# Substitutions in a minibinder against isoflavone-7-O-methyltransferase 9-like

The target is isoflavone-7-O-methyltransferase 9-like from Mesangiospermae, possibly a single domain of it.

Target sequence: MALETATSPATPSAQVVGNAFVEQYYHILCDSPELAYRFYHDSSVLSRPDSNGVMTSVTTMQGINEKILSLDYKNYKAEINTADAQKSYKEGVTVLVTGCLSGKDNLKRKFAQSFFLAPQDNGYFILNDVFRYVEGGESLENQKVNGVYDAL

Starting binder: SDGDDANDRTVFMYLNIKVESDDEEERRREAERKIIRYAARKTGVYEENVEILDLQEHAYDPENKLAMYIASVLVKNRRRR

Predicted complex (target, then binder):
Amino acid sequence: MALETATSPATPSAQVVGNAFVEQYYHILCDSPELAYRFYHDSSVLSRPDSNGVMTSVTTMQGINEKILSLDYKNYKAEINTADAQKSYKEGVTVLVTGCLSGKDNLKRKFAQSFFLAPQDNGYFILNDVFRYVEGGESLENQKVNGVYDAL
Amino acid sequence: SDGDDANDRTVFMYLNIKVESDDEEERRREAERKIIRYAARKTGVYEENVEILDLQEHAYDPENKLAMYIASVLVKNRRRR
Repeated sequence: MALETATSPATPSAQVVGNAFVEQYYHILCDSPELAYRFYHDSSVLSRPDSNGVMTSVTTMQGINEKILSLDYKNYKAEINTADAQKSYKEGVTVLVTGCLSGKDNLKRKFAQSFFLAPQDNGYFILNDVFRYVEGGESLENQKVNGVYDAL
Repeated sequence: SDGDDANDRTVFMYLNIKVESDDEEERRREAERKIIRYAARKTGVYEENVEILDLQEHAYDPENKLAMYIASVLVKNRRRR
């Protein structure tokens, strides 16, 4: 008679989902980056600047995994400033994150990252993921610390 | 097989868990066991192929003995043998 101990709840609000997702995603990304790609699906698209500052997109779980691993997140800390979320199309949740990534030399880079979380059973997966460094008041270049920025 | 043959996944999920203890650490351990069991049953894998990567208690209602958890759960391999 243990069935009623874990049941499907009412869906939490978009902001509750967004806050929990952001805390858990960046924790896993920086602590165990080899597991981060498992939040995605083969149909997901991840976009972010390459080492030359050109926005590039990758898809499939394997392609996303290769991209995430190339960015060496294990040597970074993410400090989240804001996380704003809204219920969106087809019960998905859009999340806008602002924060800073800091590497081994304590250089902080401001970023903005947008997610679309698509529903699946009692949860979500990342369908879209767009990351961009935000210029203004911090680093002047994406390439200021070669090894570090190349990993991002 | 479903549409995702043999895919390992990190499932970001939320569950209301019936919990017996008022002690936060005890109800967390209780919830972890129940979340693992639930995820294994839903995805058709053995419990040893389910790992909780992160777990947050979002809310606790001691009167009704319910706690809402939001978790990132790794599900390895394919379905149960």

All structures and binding outcomes here are computed predictions, not measurements.

## Methionine 13 to asparagine

The first mutant alters Met13 in the binder's first strand, whose contacts are unknown because the starting design has no reliable placement on the target. Predicted binding is weaker. The mutant cannot be placed either, so no structural explanation is available.

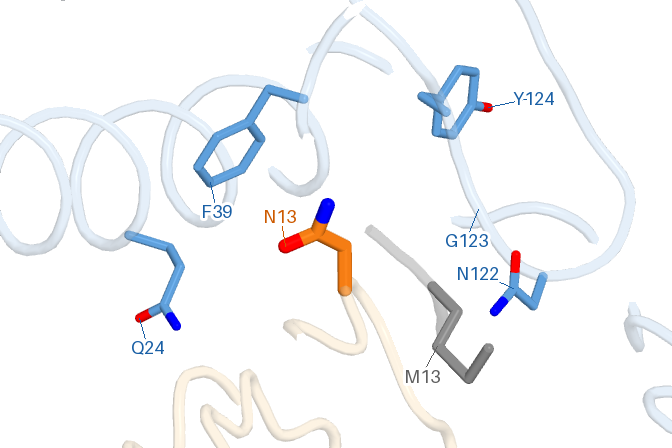
Methionine 13 (gray, old) to asparagine (orange, new), with target residues including Asn122, Gly123 and Tyr124 in blue. Dashes in these pictures mark polar contacts in a single prediction; only those that persist from model to model count as bonds in the text.

## Arginine 9 to asparagine and serine 72 to alanine

Binder Arg9 lies in the first strand and Ser72 in the third, neither with known partners. Together, these substitutions are predicted to be deleterious. The pose stays uncertain, and their effects cannot be separated.

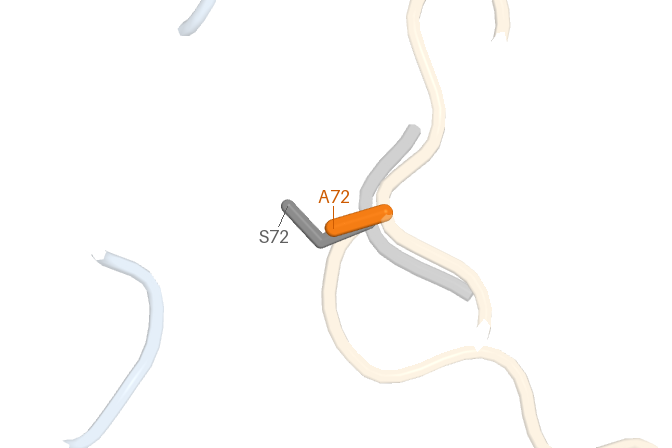
Serine 72 to alanine, with the old binder superimposed on the new pose.

## Threonine 10 to isoleucine

Thr10, also without assignable contacts, sits in the binder's first strand. With isoleucine, predicted binding is far stronger, and this mutant becomes the running best.

The binder now has a well-defined pose. Ile10 rests against target Leu35, Arg38 and Phe39, and its backbone hydrogen bonds to that of Arg38. Isoleucine keeps threonine's strand-friendly beta branching while replacing the hydroxyl with hydrocarbon, which probably suits this largely nonpolar patch.

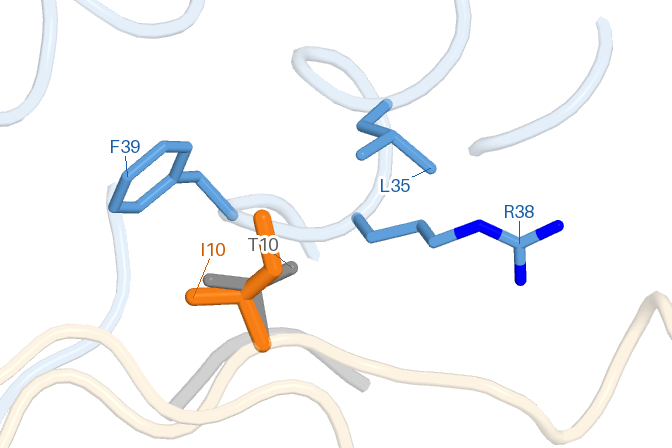
Threonine 10 to isoleucine beside target Leu35, Arg38 and Phe39.

## Arginine 9 to methionine

Binder Arg9 only grazes target Arg38 in the running best. The methionine mutant is predicted to bind worse and is dropped. Met9 makes the same faint contact, so although a positive charge is gone, the contacts do not explain the result.

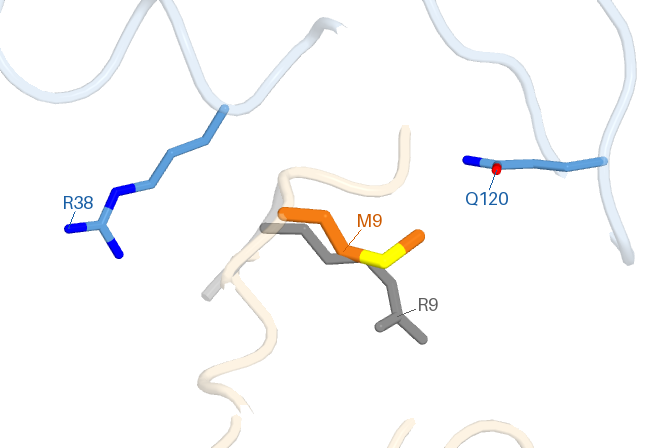
Arginine 9 to methionine, with target Arg38 and Gln120.

## Methionine 13 to glutamine

Binder Met13 now brushes target Asn122 and Gly123. Glutamine is predicted to be neutral and is not kept. It lies more fully against Asn122, but that contact apparently adds little.

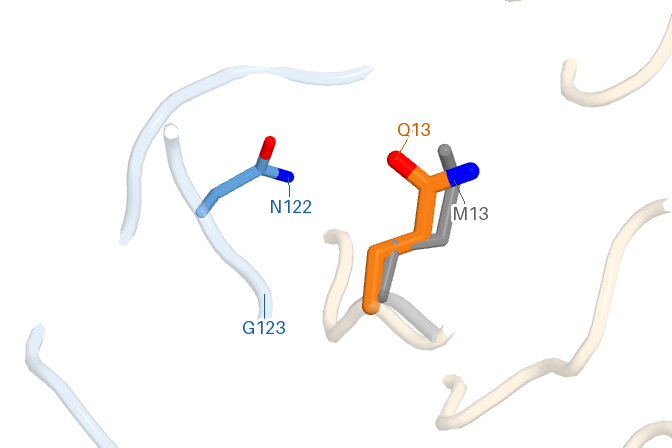
Methionine 13 to glutamine near target Asn122 and Gly123.

## Histidine 58 to valine

His58, in the binder's second strand, leans on target Val16. The predicted effect of valine is positive, and it joins the running best.

Val58 meets the same partner, and a compact hydrocarbon plausibly matches it better than a polar ring. Binder Ile70 also gains contact with target Val16, while binder Gln56 shifts its hydrogen bond from target Glu23 to the Ala20 backbone. Losses include the salt bridge between binder Asp8 and target Arg38.

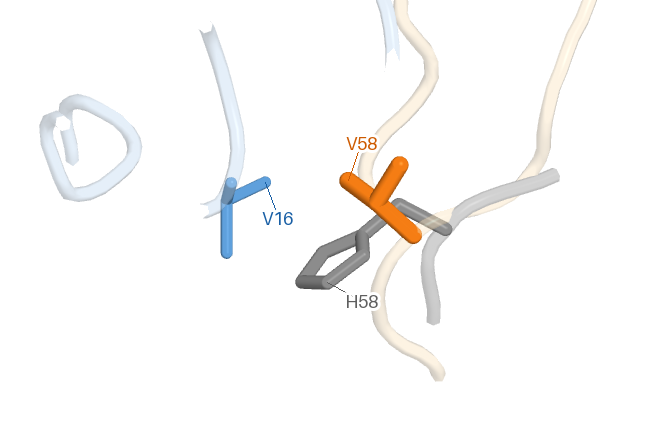
Histidine 58 to valine beside target Val16.

## Lysine 18 to valine

Lys18, in the binder's first strand, has no persistent target partner. Predicted binding is essentially unchanged with valine, so lysine stays. Val18 finds no partner either, suggesting that the position lies outside the interface.

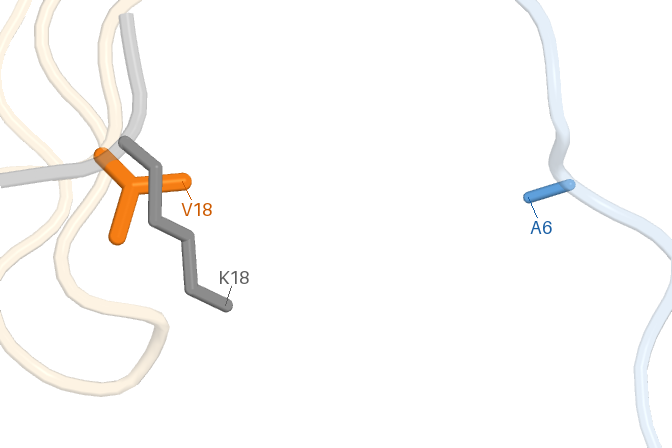
Lysine 18 to valine, with target Ala6.

## Valine 11 to tyrosine and leucine 55 to methionine

Neither Val11 in the binder's first strand nor Leu55 in its second consistently reaches the target. The pair of substitutions is predicted to be beneficial, and both are carried forward.

Tyr11 skims target Gln120, and Met55 skims target Gln24. Binder Gln56 trades its hydrogen bond to the target's Ala20 backbone for one to Gln24. The longer side chains may help settle the interface rim, but neither can be credited alone.

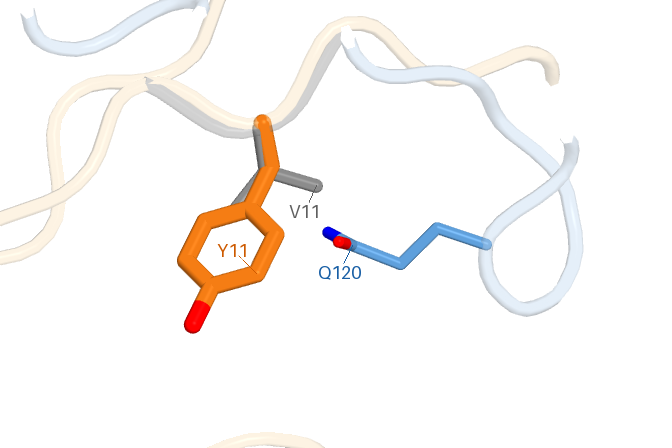
Valine 11 to tyrosine near target Gln120.

## Arginine 9 to tyrosine and asparagine 16 to leucine

Binder Arg9 now hydrogen bonds to target His41 and contacts Met61, while Asn16, along the same binder strand, meets target Pro9. The predicted effect is neutral, and neither substitution is retained.

Tyr9 only grazes target Arg38, and Leu16 grazes target Pro9 and Ala10. Gains elsewhere, including a hydrogen bond from binder Tyr11 to the target's Asp121 backbone, may offset the lost contacts.

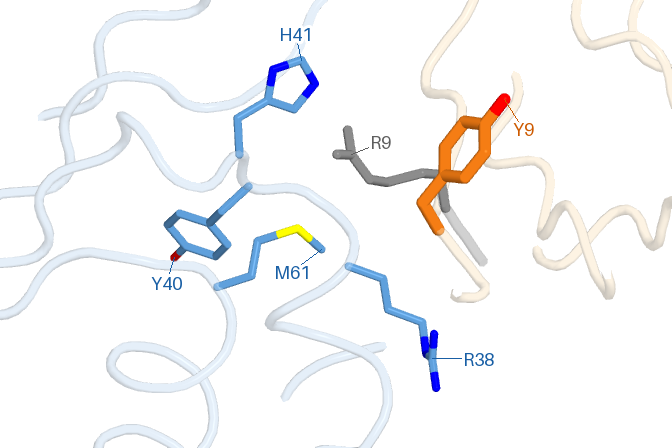
Arginine 9 to tyrosine, with target Arg38, Tyr40, His41 and Met61.

## Serine 72 to threonine

Binder Ser72 hydrogen bonds to target Gln24 through both backbone and side chain, and touches Phe39. The threonine mutant is predicted to bind far worse.

Thr72 still contacts these residues but loses the hydrogen bonds, and binder Phe12 loses contact with target Phe39. Since threonine also carries a hydroxyl, the likely problem is its extra methyl group crowding a tight polar site.

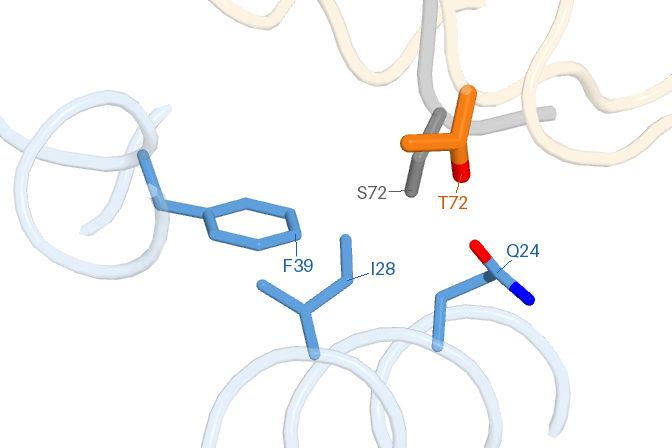
Serine 72 to threonine among target Gln24, Ile28 and Phe39.

## Aspartate 5 to threonine

Asp5, in a binder loop, makes a backbone hydrogen bond to target Arg38. Threonine leaves predicted binding about level and is not adopted. The bond survives, presumably because it does not depend on the side chain.

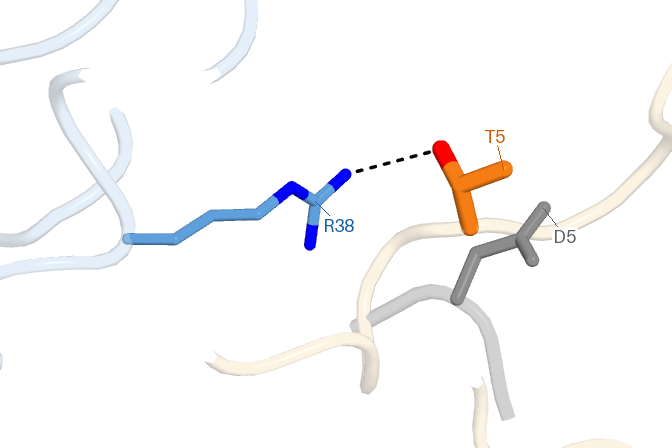
Aspartate 5 to threonine near target Arg38.

## Serine 72 to asparagine

This mutant puts an amide in place of the binder hydroxyl that hydrogen bonds to target Gln24. The predicted effect is strongly negative, and serine stays.

Asn72 touches target Gln24 and Phe39 without hydrogen bonding, and binder Leu53 loses target Ile28 and Leu35. As with threonine, polarity alone seems insufficient: the site appears to need serine's small size and geometry.

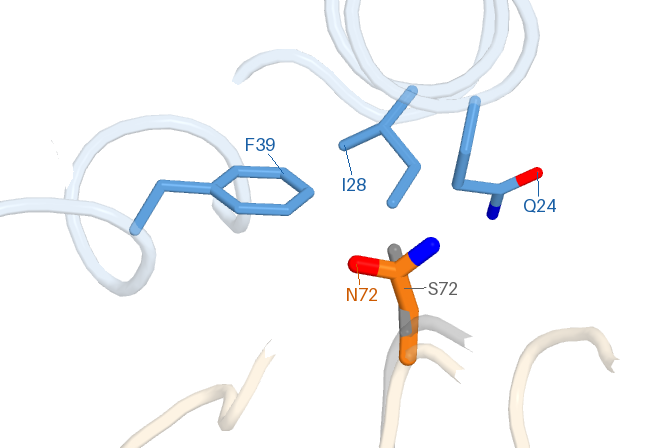
Serine 72 to asparagine among target Gln24, Ile28 and Phe39.

## Asparagine 16 to serine

Binder Asn16 rests on target Pro9. Serine is predicted to be neutral and is set aside. Ser16 instead brushes target Met1, Ala2 and Leu3, suggesting that contacts with this end of the target are loose and interchangeable.

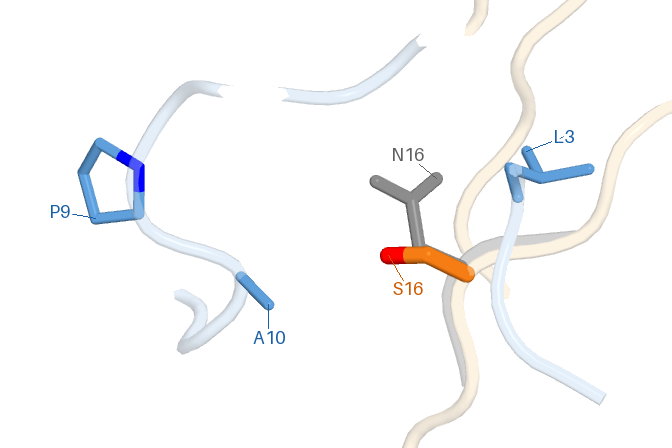
Asparagine 16 to serine, with target Leu3, Pro9 and Ala10.

## Aspartate 5 to proline

Here proline replaces binder Asp5, whose backbone bonds to target Arg38. Predicted binding hardly moves, and the running best stands. The hydrogen bond persists, which is consistent with a role for the backbone carbonyl, since proline has no amide hydrogen to donate.

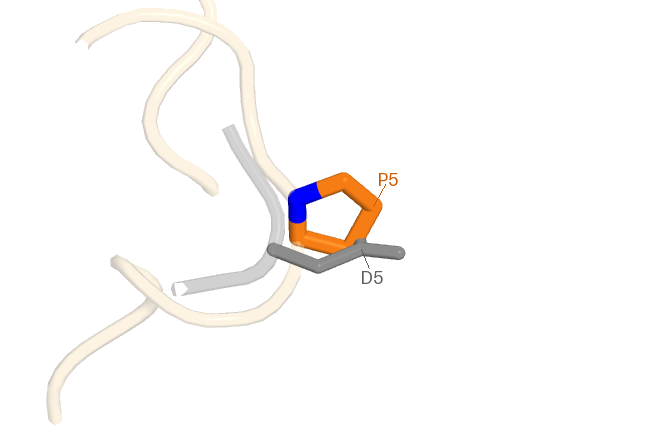
Aspartate 5 to proline in close-up.

## Leucine 15 to histidine

Leu15, in the binder's first strand, lightly touches target Asn122. The histidine mutant is predicted to bind about as well and is not kept.

His15 has no lasting contact. Binder Tyr14 loses a backbone hydrogen bond to target Asn122 and some packing, while binder Met13 settles against target Asn122 and Gly123, and binder Asn16 bonds to the target's Ala10 backbone. These shifts may cancel out.

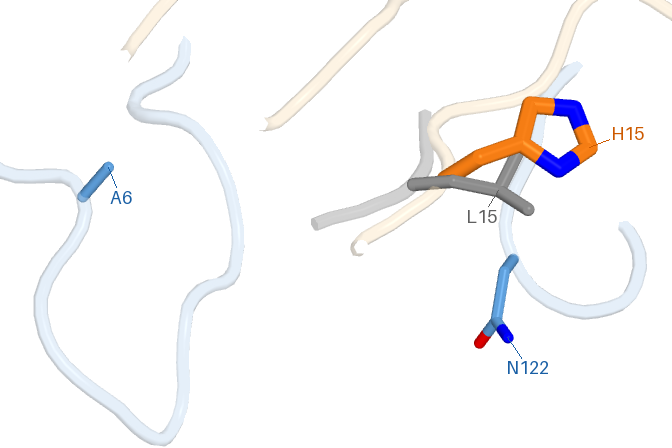
Leucine 15 to histidine, with target Ala6 and Asn122.

## Isoleucine 10 to tyrosine and methionine 55 to valine

Binder Ile10 covers target Leu35, Arg38 and Phe39, whereas Met55 just reaches target Gln24. Predicted binding is weaker with this pair, so both are discarded.

Tyr10 keeps target Arg38 and Phe39 but loses Leu35 and the backbone pairing with Arg38. Val55 still grazes target Gln24. A poor fit of the bulky ring is plausible, though neither substitution is tested alone.

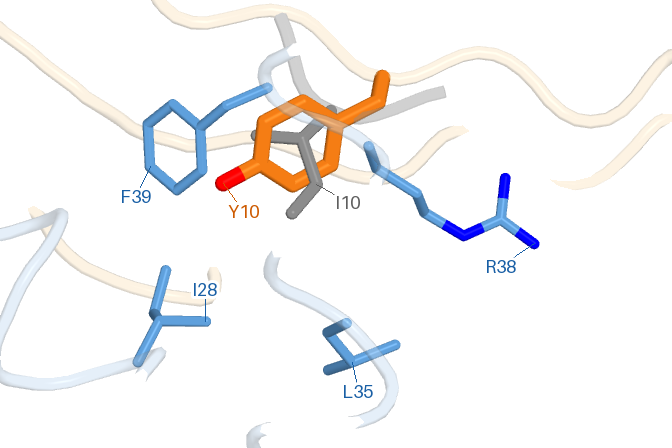
Isoleucine 10 to tyrosine beside target Ile28, Leu35, Arg38 and Phe39.

## Arginine 37 to methionine

Arg37, in the binder's helix, makes no sustained target contact. The predicted effect of methionine is negligible, and arginine remains. Met37 reaches target Leu3, but a nonpolar contact with a probably mobile chain end seems to be worth little.

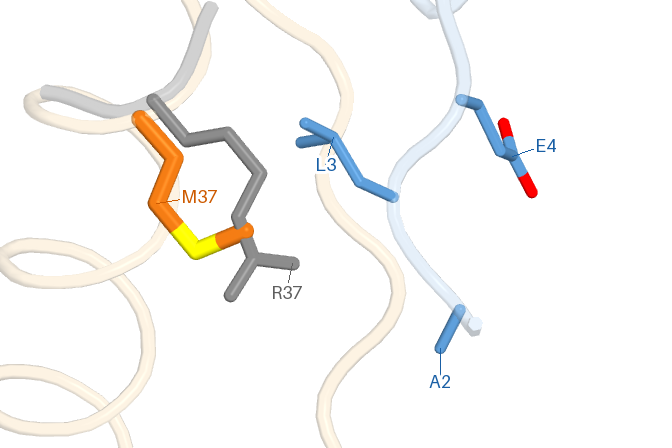
Arginine 37 to methionine near target Ala2, Leu3 and Glu4.

## Glutamine 56 to histidine

Gln56, in the binder's second strand, lies against target Ala20 and hydrogen bonds to Glu23 and Gln24. Histidine is predicted to be neutral and is not taken up. His56 contacts target Gln24 and preserves that hydrogen bond, which may be enough here.

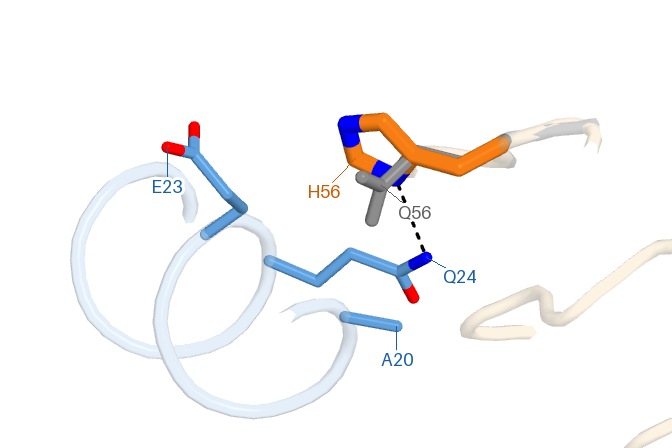
Glutamine 56 to histidine beside target Ala20, Glu23 and Gln24.

## Isoleucine 70 to tryptophan

Ile70, in the binder's third strand, nestles against target Pro12, Val16 and Ala20, with a backbone hydrogen bond to Gln24. Tryptophan is predicted to be severely deleterious.

Trp70 retains these contacts and adds target Val17 and Tyr124. However, binder Tyr14 loses target Thr11 and Tyr124, along with a backbone hydrogen bond to Asn122. The large indole probably wins its contacts by displacing its neighbor and straining the overall fit.

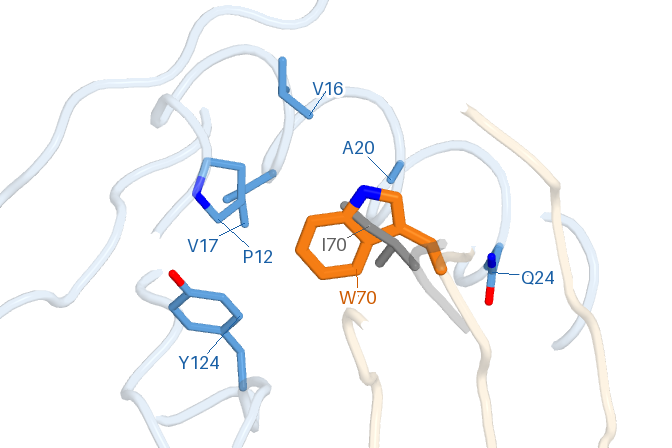
Isoleucine 70 to tryptophan, with target residues including Pro12, Val16, Ala20 and Tyr124.

## The overall best design and what the target wants

The best design carries threonine 10 to isoleucine, valine 11 to tyrosine, leucine 55 to methionine and histidine 58 to valine. Its predicted binding is far stronger than the starting design's, with a confidently modelled interface.

Final binder: SDGDDANDRIYFMYLNIKVESDDEEERRREAERKIIRYAARKTGVYEENVEILDMQEVAYDPENKLAMYIASVLVKNRRRR

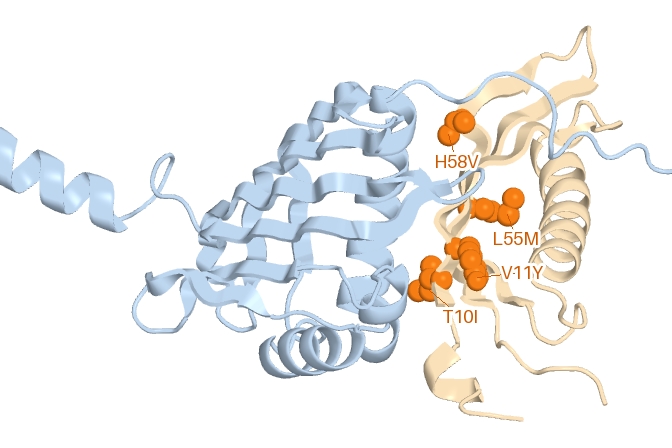
The final complex, with the target pale blue, the binder pale orange and the substituted side chains as orange spheres.

The predictions favor moderately sized aliphatic side chains on the target's nonpolar patches: binder Ile10 on target Leu35 and Phe39, and binder Val58 and Ile70 around target Val16. They also favor a small serine at binder position 72 and a hydrogen-bonding residue at 56, both engaging target Gln24.

In the model, binder Phe12 and Tyr14 supply aromatic packing and backbone pairing with target Tyr124 and Asn122 respectively, though neither is varied. Binder Tyr11 and Met55 are supported only as a pair, while positions 5, 15, 16, 18 and 37 tolerate the substitutions tried.

The predictions argue most strongly against extra bulk at binder positions 70 and 72. They also disfavor threonine at 10, methionine at 9 and, less certainly, tyrosine at 10. A close fit that preserves existing hydrogen bonds appears to matter more than added contacts.